Engineer: The target is a LysR family transcriptional regulator from Enterobacterales, possibly just one domain of it. The site spans helices and a neighbouring stretch of strand, and the binder is a nanobody.

Target sequence: MPAVNLRHIEIFHAVMTTGNLIEAARMLYTSQPTVSRELARFEKGLGLQLFVRTRGRLKPTVQGLRLIE

Starting nanobody: QVQLVESGGGLVQAGDSLRLACAASGITRHILEMGWFRQAPGKEREYIARIIVAFGIAYYADSVKGRYTISRDNAKNTAYLQMNSLKPEDTANYYCAALRLNPGSGGFSTSIYWGQGTQVTVSS

The two are predicted to dock like this:
Amino acid sequence: MPAVNLRHIEIFHAVMTTGNLIEAARMLYTSQPTVSRELARFEKGLGLQLFVRTRGRLKPTVQGLRLIE
Amino acid sequence: QVQLVESGGGLVQAGDSLRLACAASGITRHILEMGWFRQAPGKEREYIARIIVAFGIAYYADSVKGRYTISRDNAKNTAYLQMNSLKPEDTANYYCAALRLNPGSGGFSTSIYWGQGTQVTVSS
């Protein structure tokens, strides 16, 4: 089983609810670089890309949307 | 677009248990979390508990830790609040809330939906 833990789920949830890494970091009382790194670790552990950047904006992928179904 | 209907409230004695249910209907896909709030007469609405729907992870306000449990039946789109060791100060109108992601706006617009509430009265 890939390494999926509570912290990774909280990171993913915060990003989904805010749509913004800076706001997610504020919700989690941490820094944006930490959120970005932890989110990347979560994606690697799942073997999925959950978010993409398009024209500087963060957007969920189809896989990201399916994870909350 | 999401309708929430609470049930299970009533009049009980101190020390009793109650289980509230919140049934979600309508467009229930992409609900990120469900939660419970309460409001006693003359007081502000108080956060009680929430559950991250996709992963079943629950959080609780300090005022109810150890006495309340939130859970969800994924097949029925229903969240439950099990309330044990009830006290007169738990008397309130209990509201269910759901936070839903709106995928048509790039997946980052969210809406919050509220139920009409169910009354819980705990006599001493």

Analyst: Numbering runs sequentially along each chain, not by an antibody scheme. The structures and binding effects, however plausible, are computed rather than measured.

Engineer: Each round tests a nanobody replacement against the working design, the best so far. Would I52Q be preferred for engaging the target?

Analyst: No, the starting design is predicted to bind better. I52 in CDR2 rests against target H13, and with glutamine the nanobody has no reliable placement. A flexible polar chain probably fits that ring less well.

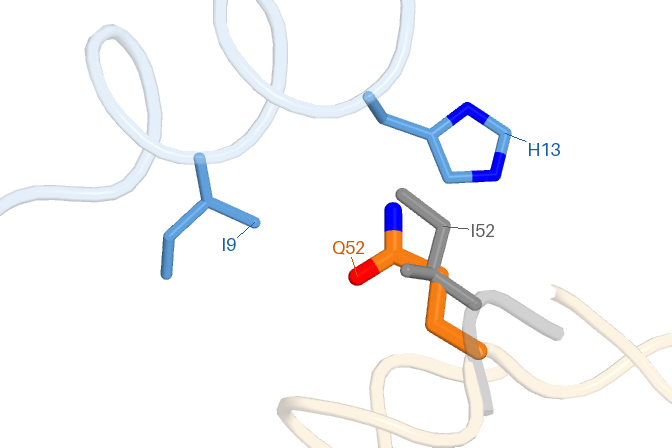
I52Q near target I9 and H13, with the old side chain gray, the new one orange and target residues blue. The close-ups each come from a single predicted structure, whose polar contacts are dashed; the text counts only contacts that most of the models share.

Engineer: Is Y59F an upgrade?

Analyst: No, it's a large predicted downgrade. Y59 in CDR2 hydrogen-bonds to target E10, and the variant's binding geometry is uncertain. Phenylalanine lacks only the hydroxyl, which suggests that this bond matters greatly.

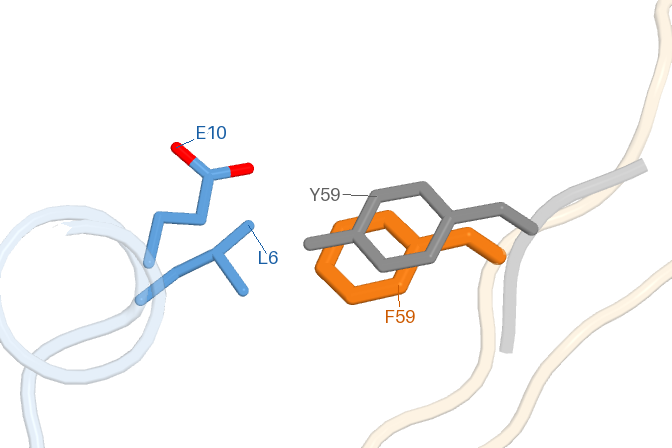
Y59F with target L6 and E10.

Engineer: Is the binder improved by E33T?

Analyst: It appears not; predicted binding worsens. E33 in CDR1 touches target H13 and hydrogen-bonds to it. Threonine keeps no steady contact, and the nanobody sits differently, perhaps because the shorter, neutral side chain cannot reach the histidine.

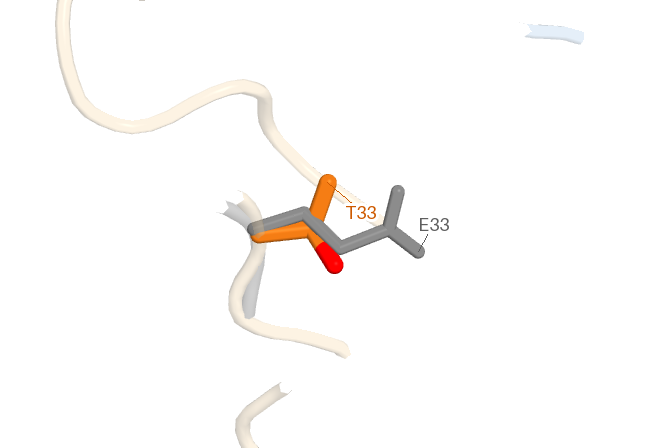
E33T, with the old binder laid onto the new pose and no target residue close enough to draw.

Engineer: Assume F55L is introduced. Is binding predicted to drop?

Analyst: Yes, it's predicted to drop. F55 in CDR2 lies on a hydrophobic patch formed by target I9, F12 and L67. The leucine variant cannot be placed with confidence, so hydrophobicity without the ring's shape seems insufficient.

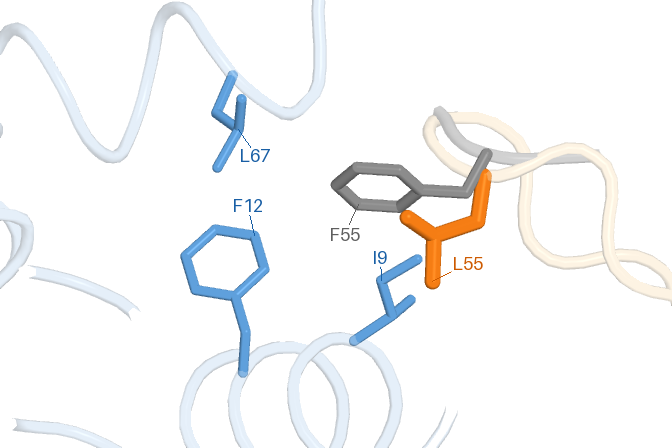
F55L laid onto the earlier design's pose, with target I9, F12 and L67.

Engineer: Does L32I tend to improve or spoil binding?

Analyst: It tends to spoil it in the predictions. L32 in CDR1 touches target M16, T17 and I68, while isoleucine keeps M16 and I68 but trades T17 for H13. The two are isomers, so the position of the branch probably matters.

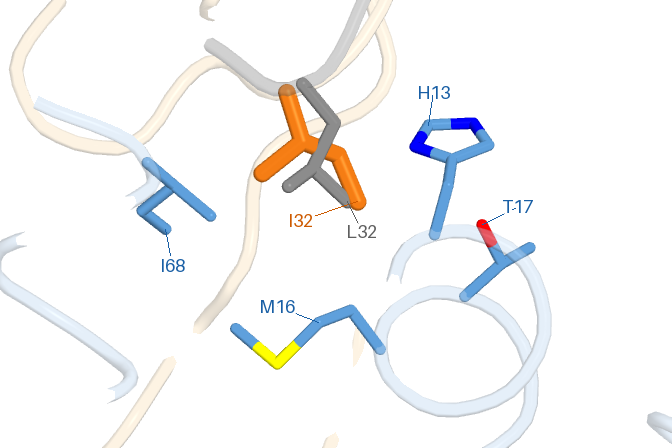
L32I among target H13, M16, T17 and I68.

Engineer: Would I52T be worth keeping?

Analyst: No, predicted binding declines. Isoleucine's contact with target H13 gives way to an uncertain pose. Threonine branches similarly but is smaller and polar, so branching alone apparently isn't enough.

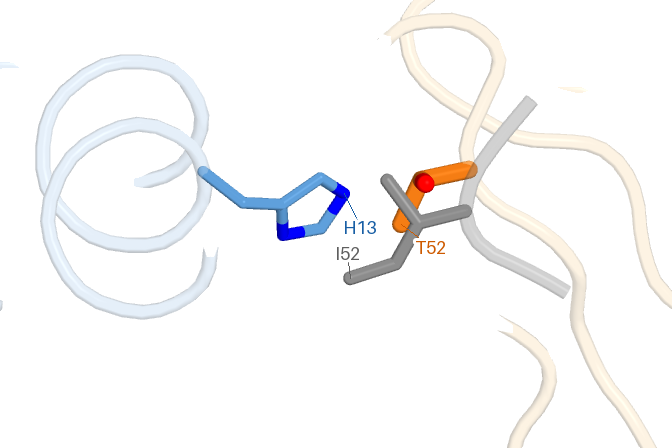
I52T beside target H13.

Engineer: Would R29W be preferred over the working design?

Analyst: No, the working design is expected to bind better. R29 in CDR1 only grazes target E69, and tryptophan finds no lasting partner, although binder H30 gains contact with target L65. Losing a positive charge near E69 may matter, but the contacts don't clearly explain the result.

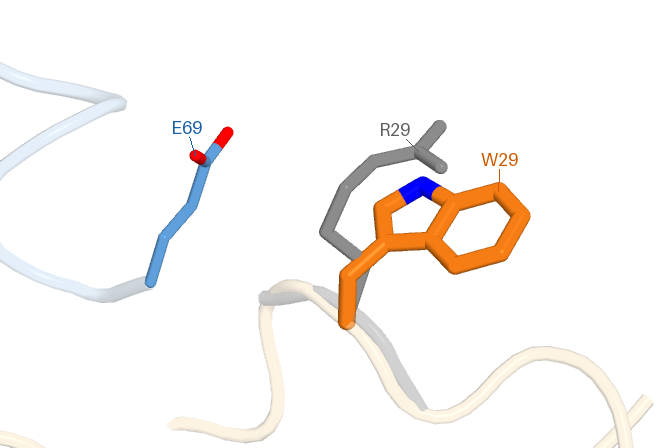
R29W near target E69.

Engineer: Is I57V an upgrade?

Analyst: No, it's predicted to be a sideways move, so I57 stays. Both side chains at this CDR2 position meet target L6 and I9, suggesting that isoleucine's extra carbon adds little.

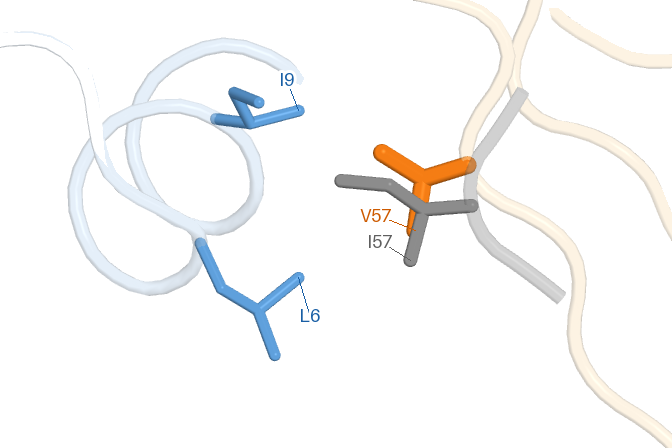
I57V with target L6 and I9.

Engineer: Is the binder improved by L32F?

Analyst: It appears not; modelled binding worsens. Leucine fits among target M16, T17 and I68, whereas phenylalanine yields no dependable arrangement. The rigid ring may be too bulky for that space.

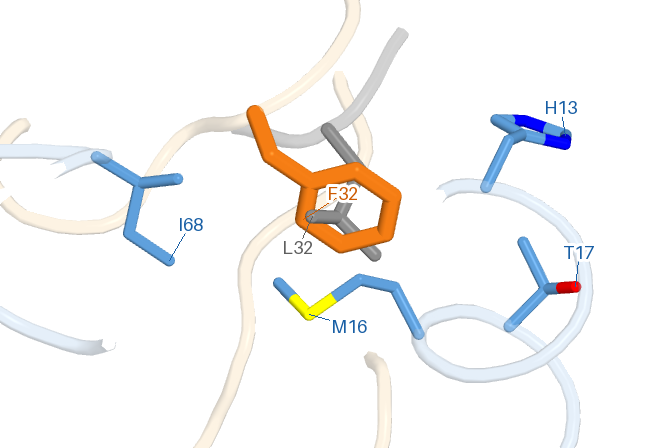
L32F among target H13, M16, T17 and I68.

Engineer: Suppose A54K goes in. Is binding predicted to drop?

Analyst: Yes, a drop is predicted. A54 in CDR2 touches target I68. Lysine keeps that contact, reaches target L67 and hydrogen-bonds to the backbone of target E69. However, binder L32 and L99 lose target T17, and binder F108 loses target V15. Accommodating the long chain seems to cost more elsewhere than it gains locally.

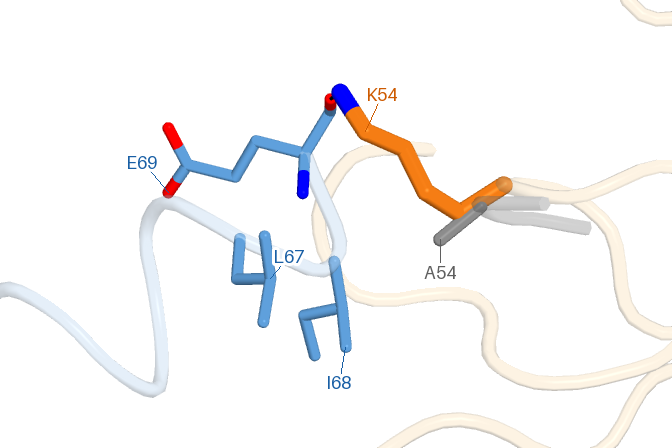
A54K with target L67, I68 and E69.

Engineer: Does L32N help or harm binding?

Analyst: It's predicted to harm it badly. Leucine's packing against target M16, T17 and I68 gives way to no trustworthy pose. A polar amide probably suits this largely nonpolar surface even less than a hydrophobic side chain of another shape.

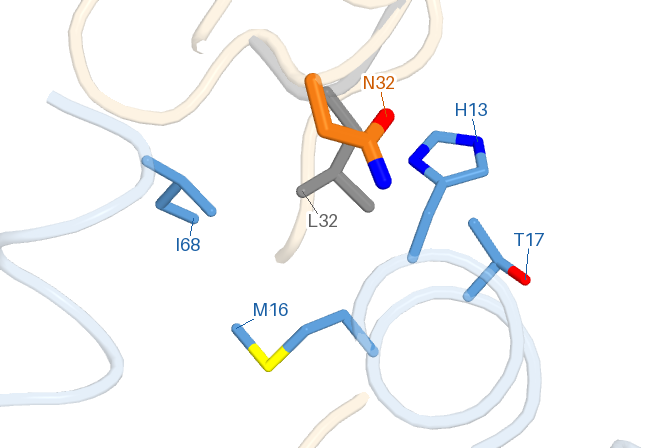
L32N laid onto the earlier design's pose, with target H13, M16, T17 and I68.

Engineer: If G107S were adopted, would it be worth keeping?

Analyst: Not especially; predicted binding hardly changes, and glycine stays. G107 in CDR3 just brushes target M16 and P60, and serine makes no consistent contact, so little seems to be lost or gained.

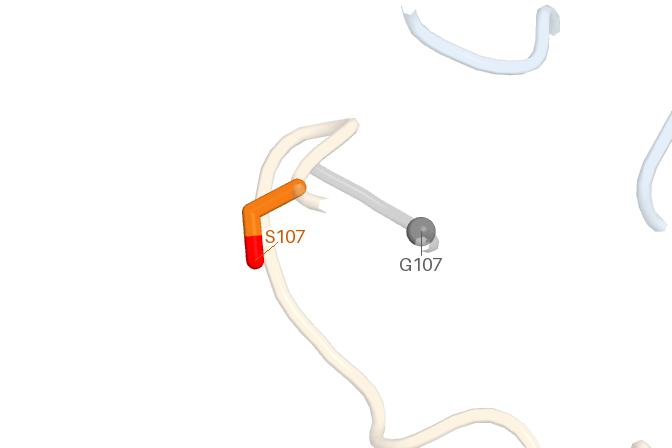
G107S, with the old binder laid onto the new pose and no target residue close enough to draw.

Engineer: Would F108D be preferred for engaging the target?

Analyst: No, the working design, still the starting sequence, is predicted to bind far better. F108 in CDR3 nestles between helix and strands, against target V15, M16, G19, F51, L58, K59 and P60. With aspartate, no convincing complex emerges. A small charged group presumably cannot fill this mostly hydrophobic pocket and is costly to bury.

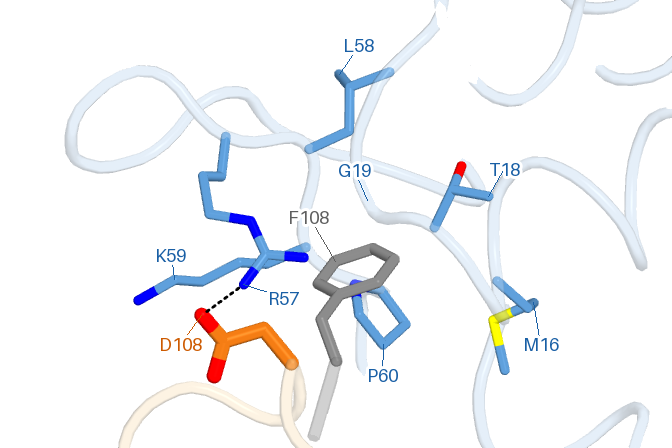
F108D with target M16, T18, G19, R57, L58, K59 and P60.

Engineer: Is H30Y an upgrade?

Analyst: Yes, it's a predicted upgrade, and it joins the working design. H30 in CDR1 touches target I68 and E69 and hydrogen-bonds to E69. Tyrosine gives up the bond, keeps both contacts and extends to target L65. Binder P103 also gains L65, while binder L32 loses target T17. Better coverage of this hydrophobic helix face plausibly outweighs the losses.

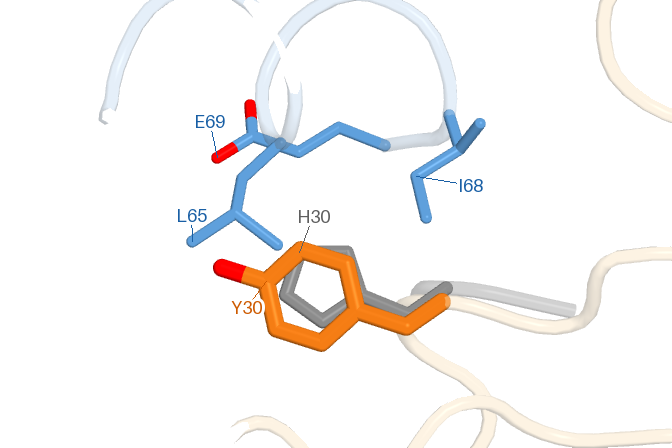
H30Y with target L65, I68 and E69.

Engineer: With Y30 in place, is the binder improved by F55W?

Analyst: It appears not; computed binding worsens sharply. Phenylalanine contacts target I9 and F12. With tryptophan the nanobody docks differently, setting that residue against target M16, G19, L58 and P60, with a hydrogen bond to the M16 backbone. That is the pocket binder F108 otherwise occupies. Together with F55L, this suggests the original patch suits phenylalanine's size and shape.

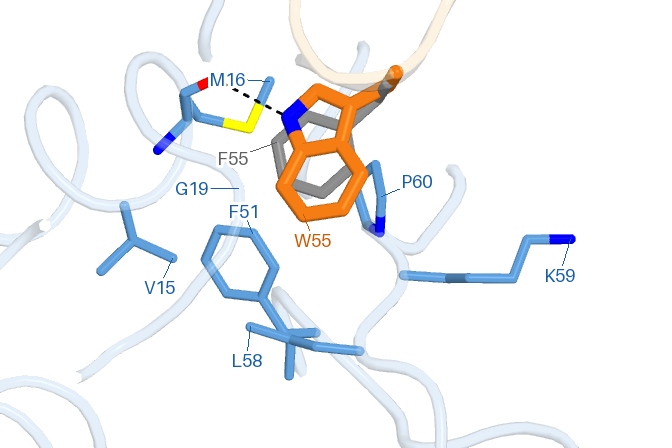
F55W, with the old binder laid onto the new pose, near target V15, M16, G19, F51, L58, K59 and P60.

Engineer: Assume I52L is introduced. Is binding predicted to drop?

Analyst: Yes, it's predicted to fall. Leucine touches target H13 just as isoleucine does, so the contacts don't explain the loss. Given the glutamine and threonine results, this position may need both isoleucine's nonpolar character and its shape.

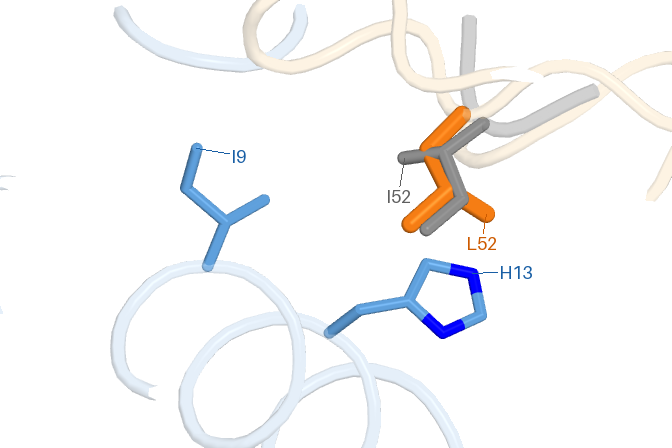
I52L near target I9 and H13.

Engineer: Does F108Y tend to improve or spoil binding?

Analyst: It seems to do neither in the predictions, so F108 stays. Both rings touch target M16, G19 and P60. Tyrosine adds target T18 and a hydrogen bond to the M16 backbone but gives up target F51 and K59, while binder T110 loses target T17. The gains and losses may cancel.

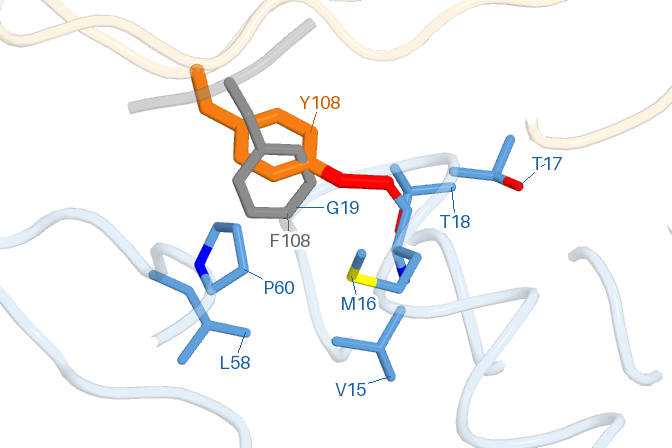
F108Y with target V15, M16, T17, T18, G19, L58 and P60.

Engineer: Would G106E be worth keeping?

Analyst: Yes, predicted binding improves, and it enters the working design. G106 in CDR3 makes a backbone hydrogen bond to target R57. Glutamate forms a salt bridge with that arginine instead, and binder F108 gains contact with target L58. The charge pair probably helps hold the loop against the strand.

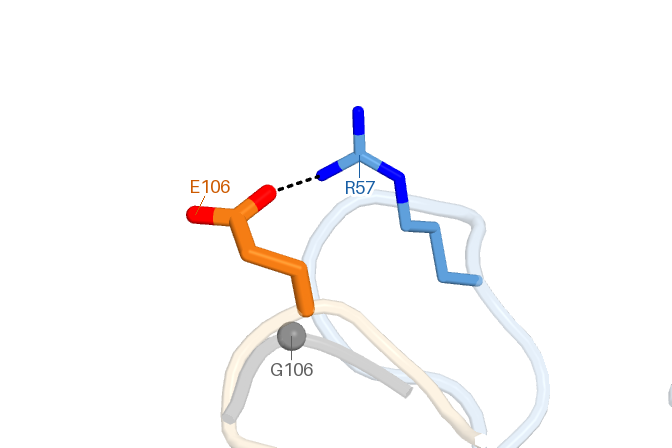
G106E beside target R57.

Engineer: Which design comes out best overall?

Analyst: The one carrying H30Y+G106E. It is predicted to bind far better than the start, with moderate confidence in the modelled interface.

Final nanobody: QVQLVESGGGLVQAGDSLRLACAASGITRYILEMGWFRQAPGKEREYIARIIVAFGIAYYADSVKGRYTISRDNAKNTAYLQMNSLKPEDTANYYCAALRLNPGSEGFSTSIYWGQGTQVTVSS

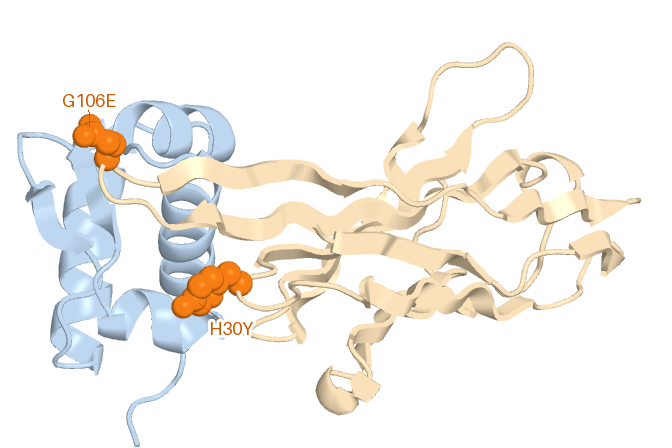
The whole final complex, with the target pale blue, the binder pale orange and the H30Y+G106E side chains as orange spheres.

Engineer: What does this target want from a binder?

Analyst: The predictions favor closely fitted hydrophobic side chains. On the binder, that means phenylalanine or tyrosine at 108 for the pocket around target M16 and P60, phenylalanine at 55 for target I9 and F12, leucine at 32 for target M16 and I68, and isoleucine at 52 for target H13. Position 57 accepts isoleucine or valine.

They also favor specific polar partners: binder Y59 for target E10, and binder E33 for target H13. The gains come from tyrosine at 30 reaching target L65 and glutamate at 106 pairing with target R57.

The predictions argue against removing those polar partners, reshaping binder positions 32, 52 or 55, or putting small polar or charged groups in place of L32, I52 or F108. Lysine at 54 and tryptophan at 29 are also disfavored. A new contact seems to help only when it outweighs what the rest of the interface gives up.